User: I have a target and a starting minibinder, and I want to understand what makes a design better here. The target is a cyclic nucleotide-binding domain-containing protein from Alphaproteobacteria.
Target sequence: MTLDDEIENLKRIPLFSAFEPAALQLLAFSLETRLLRANEVLFRCGEESDGGFVLILGSVGLLTNGEKNVSHVVRPWALIGEMALVAPSRRPVTARAVEPSTVLKITRSFFHQLLEQHPGTAAQVHEFFRKRLMNFARHAASGLAGA
Starting binder sequence: MSSKLEKLVEALVEKGPGPAVVPVDGDDEVVVFGPGASPEEVVALLLKAYKDKEKAKKHVEKLYRNYRRAKKGEMDVEDFELLVWLKLVIKKLS
Where does the binder sit?

Advisor: It covers two neighbouring patches of the target. One is the helix running from about His126 to Gly143, which offers Leu133, Met134, Phe136 and Ala140, plus the positive charges Arg130 and Arg132. The other is a strand-and-loop surface including Leu62, Thr64, His72, Val74, Glu82, Pro92 and Val93. Binder helices 1 and 3 face the first patch, and helix 4 spans both. The structures and rankings discussed here are all computed, and no experiment has tested them.

User: Take p.Glu6Thr, p.Glu81Tyr and p.Val84Leu together. In the start, Glu6 touches target Met134, Glu81 lies against Pro92 and Val93, and Val84 meets Thr64 and Val93. What happens?

Advisor: This design ranks worse, so the start remains the running best. The model doesn't place the altered binder reliably, so the new contacts are unknown. One possible reason is that two larger side chains, Tyr81 and Leu84, crowd the surface near Val93, but the three mutations can't be separated.

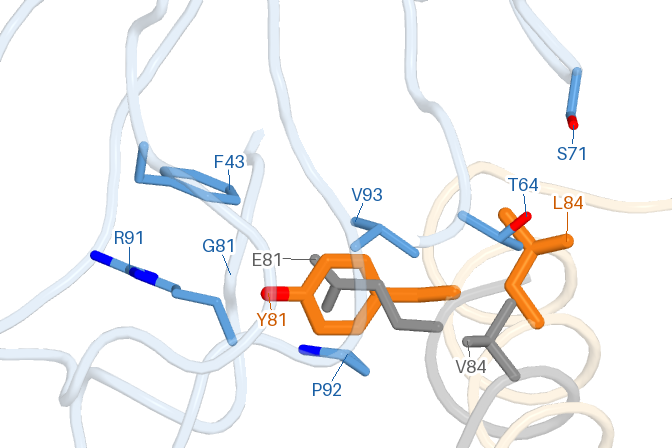
p.Glu81Tyr and p.Val84Leu near target Thr64, Pro92 and Val93, with the old side chains in gray, the new ones in orange and the target's residues in blue. Only one of the repeated predictions is pictured each time, with dashes for its possible hydrogen bonds; some don't hold up in repeat predictions, and the text doesn't count them.

User: What about p.Glu6Ala with p.Phe33Gln? Phe33 is a loop residue resting on target Phe136, and Glu6 again touches Met134.

Advisor: The pair is expected to hurt binding, and the start is kept. No dependable new pose is available. Replacing an aromatic ring with a polar amide probably suits target Phe136 poorly, though Ala6 could contribute too.

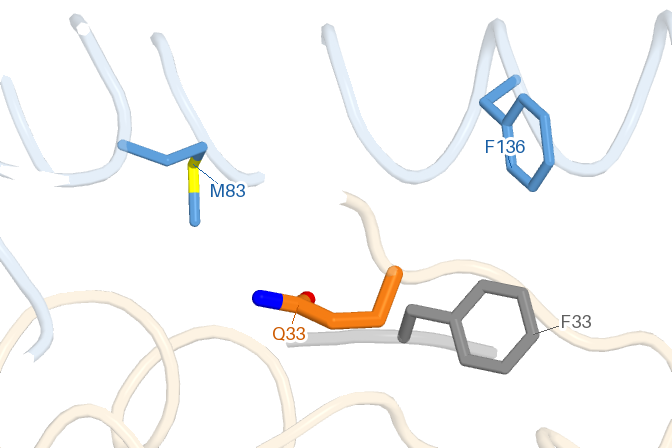
p.Phe33Gln beside target Met83 and Phe136.

User: Next, p.Val9Ile, p.Tyr67Arg and p.Asp76Asn. Val9 sits against target Arg130, Leu133 and Met134, Tyr67 covers Phe136 and His139, and Asp76 forms a salt bridge with Arg132.

Advisor: Together they are predicted to be deleterious, so the start still stands. The new interface isn't modelled with confidence. Asn76 has no charge to pair with Arg132, which may explain part of the loss; the shares of Ile9 and Arg67 are unknown.

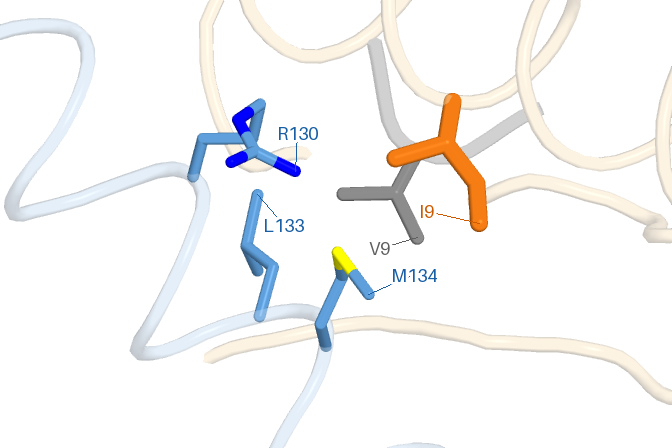
p.Val9Ile, laid onto the earlier design's pose, near target Arg130, Leu133 and Met134.

User: And p.Leu5Tyr with p.Phe80Leu? Leu5 contacts target Ala137, while Phe80, on helix 4, reaches Leu62, Ser71, His72 and Val93.

Advisor: This design is predicted to weaken binding and isn't carried forward. Its contacts can't be read reliably. Leu80 is smaller than Phe and lacks the ring, so it may fill that site less well, but Tyr5 changes at the same time.

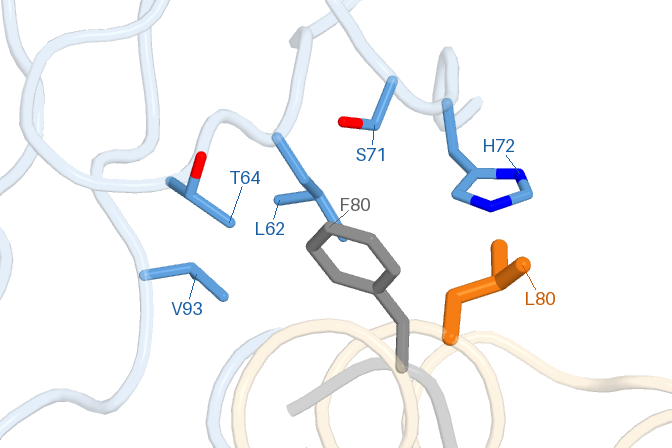
p.Phe80Leu near target Leu62, Thr64, Ser71, His72 and Val93.

User: Now a single mutation, p.Glu6Ser, at the helix 1 position that touches target Met134.

Advisor: It is predicted to be neutral, and the start remains the running best. Ser6 has no steady contact with the target, so the touch on Met134 seems to matter little. Ser is shorter than Glu, which probably explains the lost contact.

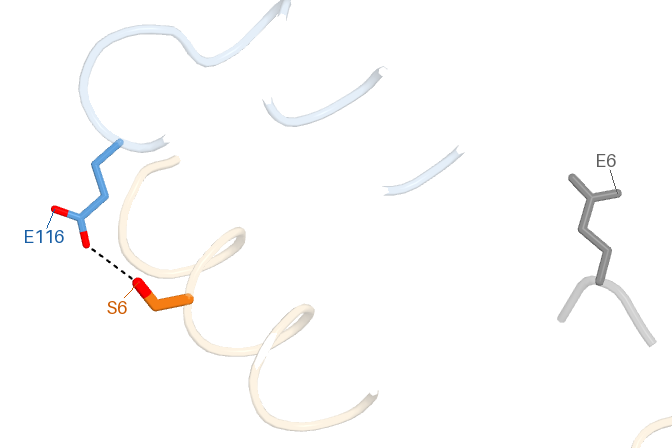
p.Glu6Ser, with the old binder laid onto the new pose and target Glu116 drawn.

User: How do p.Pro17Ile, p.Phe80Ser and p.Glu81Asp do together? Pro17 touches target Ala87, Phe80 covers Leu62, Ser71, His72 and Val93, and Glu81 lies against Pro92 and Val93.

Advisor: They are predicted to be strongly damaging, and the design is dropped. The model gives no trustworthy new contacts. A likely contributor is Ser80, which is small and polar where Phe had covered a largely nonpolar area, though the other two mutations may add to the loss.

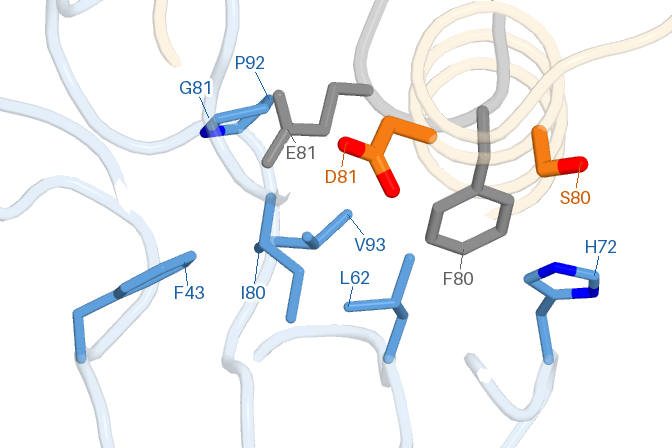
p.Phe80Ser and p.Glu81Asp near target Leu62, His72, Pro92 and Val93.

User: Try p.Leu45Ile and p.Leu63Val. Leu45 is on helix 2, with no steady target contact, and Leu63 is on helix 3, against target Ala140.

Advisor: The pair is expected to help, and this design becomes the running best. Val63 keeps Ala140 and also reaches Phe136, while Ile45 still doesn't touch the target. The added nonpolar contact may account for the gain, but Ile45 could also play a part.

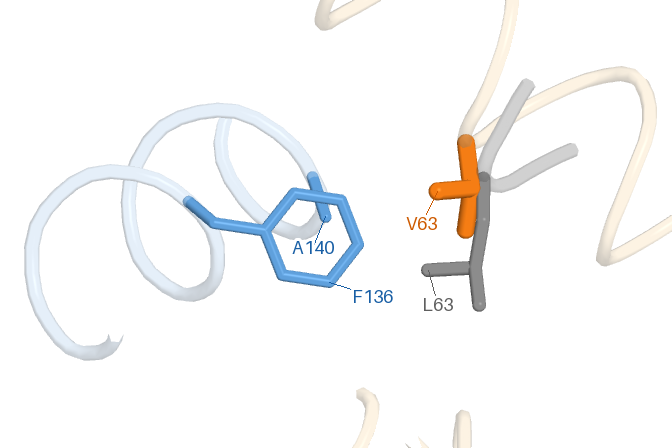
p.Leu63Val near target Phe136 and Ala140.

User: From that design, consider p.Val77Ala alone. Val77 begins helix 4 and sits against target Val74 and Ile80.

Advisor: The mutation is predicted to be beneficial, and it is carried forward. Ala77 only grazes Leu62, His72, Val74 and Leu79. Around it, Met75 now meets His72, Glu78 hydrogen-bonds to the backbone of Met83, and Asp79 forms a salt bridge with Arg132, although Met1 loses Arg138. A smaller side chain may let its neighbours settle closer.

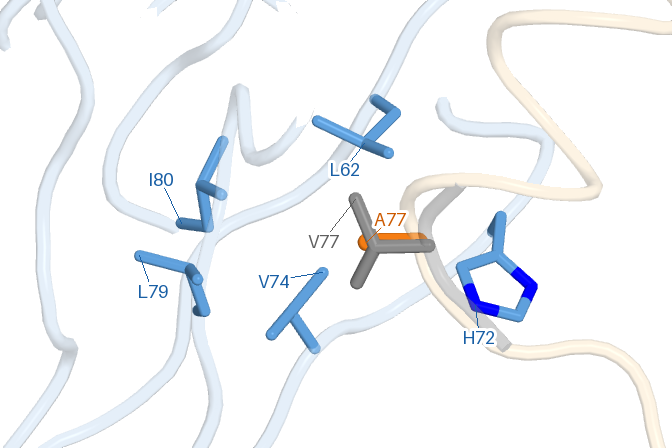
p.Val77Ala near target Leu62, His72, Val74, Leu79 and Ile80.

User: Then p.Ala11Leu, p.Val13Met and p.Gly73Glu. Only Val13 has steady target contact, with His126 and Arg130.

Advisor: This design ranks about level with the running best, which is retained. Met13 keeps both contacts and adds Phe129 and Leu133, and Val30 gains Ala141. Leu11 and Glu73 stay clear of the target. Longer Met plausibly reaches further, yet the extra contacts bring no predicted gain.

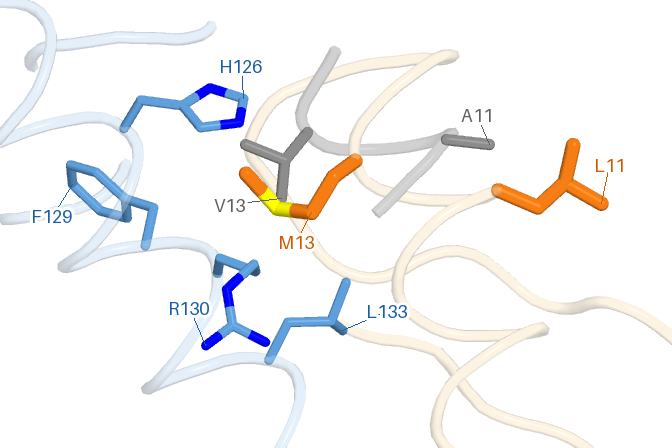
p.Val13Met and p.Ala11Leu near target His126, Phe129, Arg130 and Leu133.

User: What of p.Ala44Glu, p.His59Glu and p.Ala77Val? Ala44 and His59 have no steady target contact, while Ala77 grazes Leu62, His72, Val74 and Leu79.

Advisor: The set is predicted to be disadvantageous, so the running best is unchanged. Val77 regains Val74 and Ile80, but Met75 loses His72, Glu78 loses its hydrogen bond to Met83's backbone, and Asp79 loses its salt bridge with Arg132. The bulkier Val may disturb those neighbours, though the two new Glu residues could also matter.

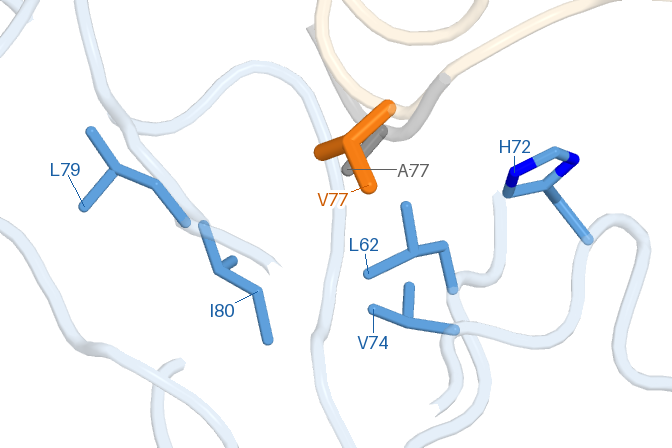
p.Ala77Val near target Leu62, His72, Val74, Leu79 and Ile80.

User: Next come p.Val32His, p.Asn66Tyr and p.Leu82Ala. Val32 rests on target Ala137, Asn66 skims His139, Ala140, Ser142 and Gly143, and Leu82 sits against Phe136.

Advisor: Binding is predicted to weaken sharply, and the design is set aside. Ala82 no longer reaches Phe136, His32 merely grazes Leu133 and Phe136, and Tyr66 still only skims the helix end. Nearby, Val63 loses Ala140 and Tyr67 loses His139. Ala82 is probably too small to cover Phe136, but the blame can't be divided with certainty.

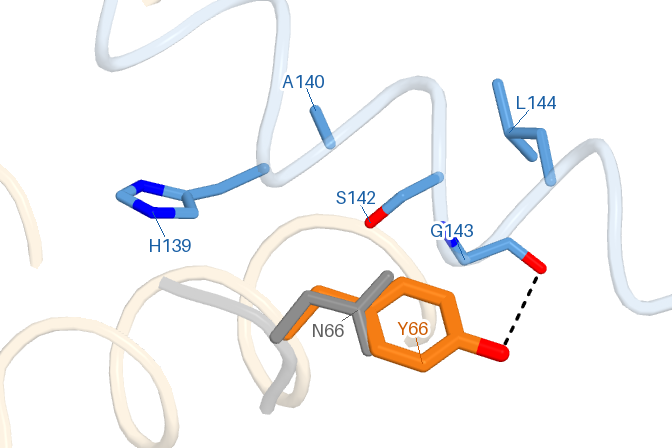
p.Asn66Tyr near target His139, Ala140, Ser142, Gly143 and Leu144.

User: How about p.Gly26Glu, p.Val84Ala and p.Trp85Phe? Gly26 is away from the target, Val84 meets Thr64 and Val93, and Trp85 lightly touches Pro92.

Advisor: These mutations are predicted to be advantageous together, giving a new running best. Ala84 gives up Thr64 and Val93 for Pro92, Phe85 still brushes Pro92, and Glu26 remains out of contact. Pro35 gains Val86, while Glu78 loses its hydrogen bond to Met83's backbone. The contacts don't clearly explain the improvement.

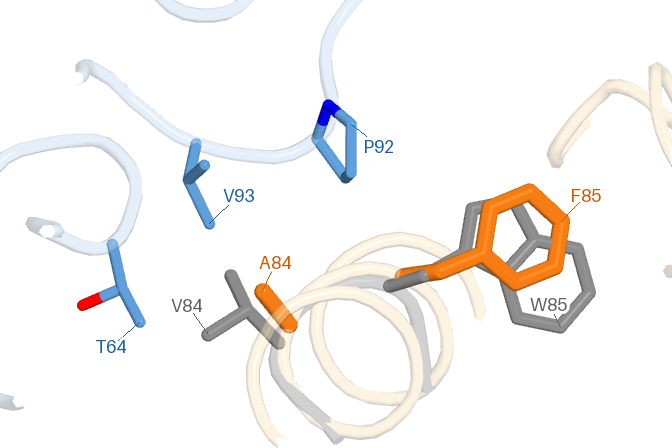
p.Val84Ala and p.Trp85Phe near target Thr64, Pro92 and Val93.

User: From there, take p.Glu29Thr, p.Pro35Asp and p.Glu78Lys. Glu29 brushes target Leu144, Pro35 covers Met83 and Val86, and Glu78 lies near both Glu82 and Arg132.

Advisor: The combination ranks worse, so it isn't kept. Thr29 loses its slight contact, Asp35 keeps Met83 but not Val86, and Leu5 loses Ala137. Lys78 now places a positive charge close to Arg132. That repulsion is a plausible cause, although Asp35 may also contribute.

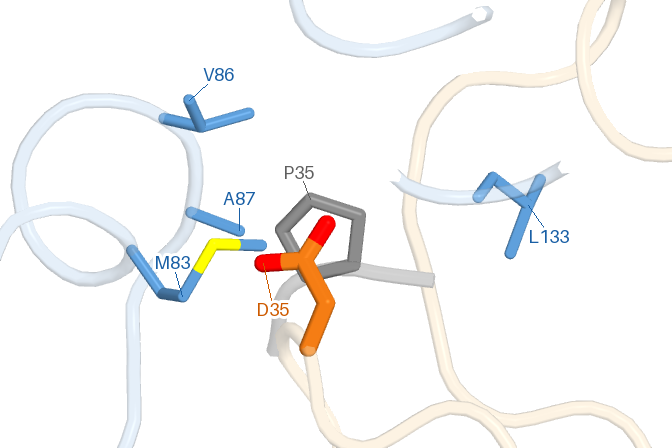
p.Pro35Asp near target Met83, Val86, Ala87 and Leu133.

User: What do p.Asp25Leu, p.Phe80Tyr and p.Ala84Phe do? Asp25 has no steady target contact, Phe80 now covers Leu62, Thr64, Ser71, His72 and Val93, and Ala84 touches Pro92.

Advisor: They are predicted to be highly deleterious, leaving the running best in place. Phe84 takes over the contacts with Leu62, Thr64, Ser71 and Val93, while Tyr80 keeps only His72. Ala77 gains Val74, but Met75 loses His72. The large ring at 84 probably competes with residue 80 for the same surface.

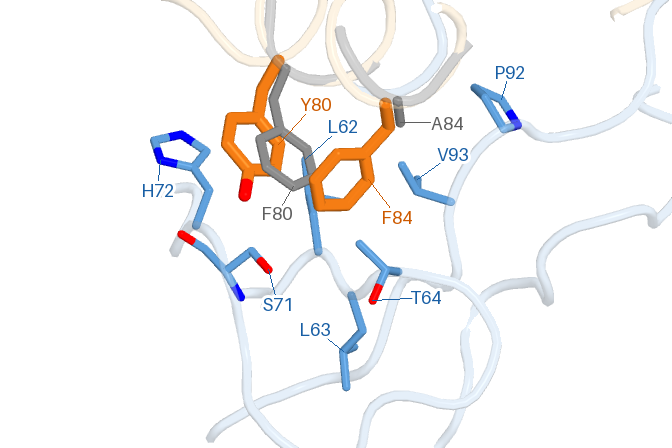
p.Phe80Tyr and p.Ala84Phe near target Leu62, Thr64, Ser71, His72 and Val93.

User: And p.Val63Leu, p.Ala77Val and p.Ala84Val? Val63 touches target Phe136 and Ala140, Ala77 skims Leu62, His72, Val74 and Leu79, and Ala84 meets Pro92.

Advisor: This design is expected to bind less well than the running best, which stays. Leu63 loses Phe136. Val77 contacts Val74 and Ile80, and Val84 adds Thr64 and Val93, but Met75 loses His72, Phe80 loses Thr64, and Glu81 loses its hydrogen bond to Gly81's backbone. Extra bulk on helix 4 may upset its neighbours; no single mutation can be blamed.

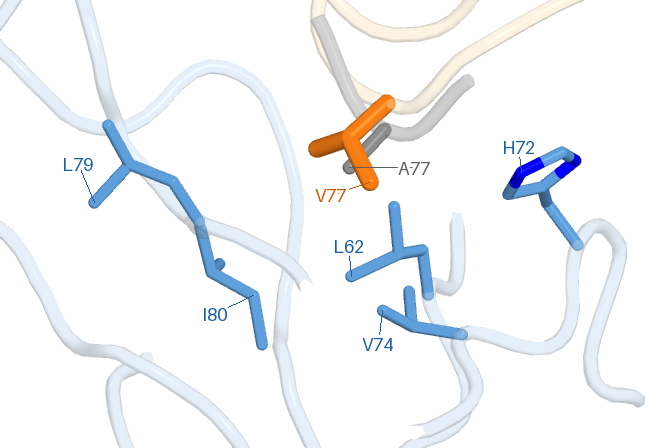
p.Ala77Val near target Leu62, His72, Val74, Leu79 and Ile80.

User: Consider p.Leu47Ile, p.Lys62Arg and p.Leu82Met. Leu47 has no steady target contact, Lys62 grazes Gly143 and Leu144, and Leu82 rests on Phe136.

Advisor: The trio is predicted to strengthen binding and replaces the running best. Met82 keeps Phe136, Arg62 lightly touches Ser142, and Ile47 stays off the target. Elsewhere, Val13 gains Phe129, Asp28 gains Ala141, and Val30 gains Ala137. Met is still large and nonpolar enough to suit Phe136, but the source of the gain isn't isolated.

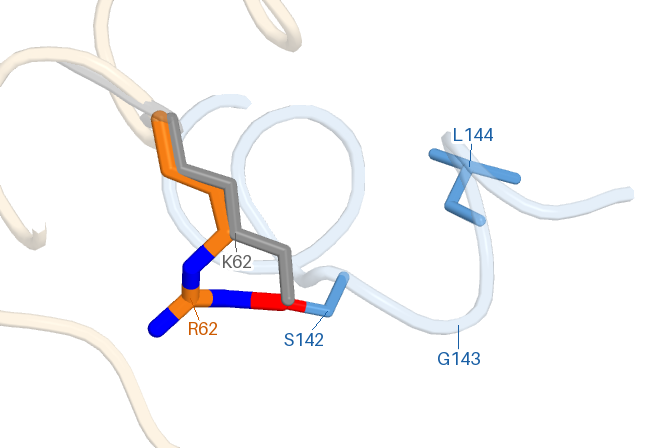
p.Lys62Arg near target Ser142, Gly143 and Leu144.

User: So which design is best overall, and what does this target want from a binder?

Advisor: The best is that last one, predicted to be far better than the start, with a confidently modelled interface.
Final binder sequence: MSSKLEKLVEALVEKGPGPAVVPVDEDDEVVVFGPGASPEEVVAILIKAYKDKEKAKKHVERVYRNYRRAKKGEMDAEDFEMLAFLKLVIKKLS

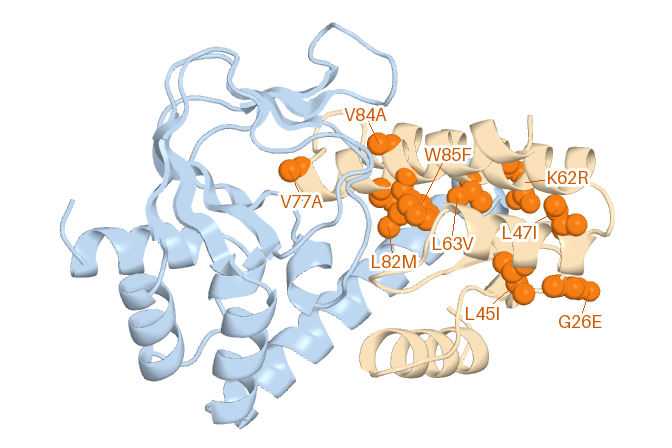
The whole final complex, with the target in pale blue, the binder in pale orange and the side chains that differ from the start as orange spheres.

The predictions favor a nonpolar face against the target's helix. Val9, Val13, Val63 and Met82 cover parts of the surface from His126 to Ala140, with Phe33 and Tyr67 adding aromatic rings around Phe136. Residue 82 seems to need reach: Met is accepted, whereas the design with Ala82 fares much worse. Position 6 looks permissive, since Ser6 alone is neutral.

On helix 4, Phe80 is the side chain to keep. Leu, Ser and Tyr there all appear in designs that rank worse, though never alone. Small neighbours appear to suit it. Ala77 is the clearest case, because it helps by itself and both designs that restore Val77 rank worse. Ala84 is in a winning combination, while Leu, Phe and Val at 84 all occur in losing ones.

Charge should complement the target. Asp76 and Asp79 pair with Arg132, Glu10 with Arg130, and Lys87 with Glu67. Asp28 and Asn66 suit the polar backbone near the helix end, where they hydrogen-bond to it. The predictions advise against positive charge beside Arg132, polar replacements for Phe33 or Phe80, and added bulk at 77 or 84. More contacts alone are no guarantee: Met13 gains some without improving the ranking.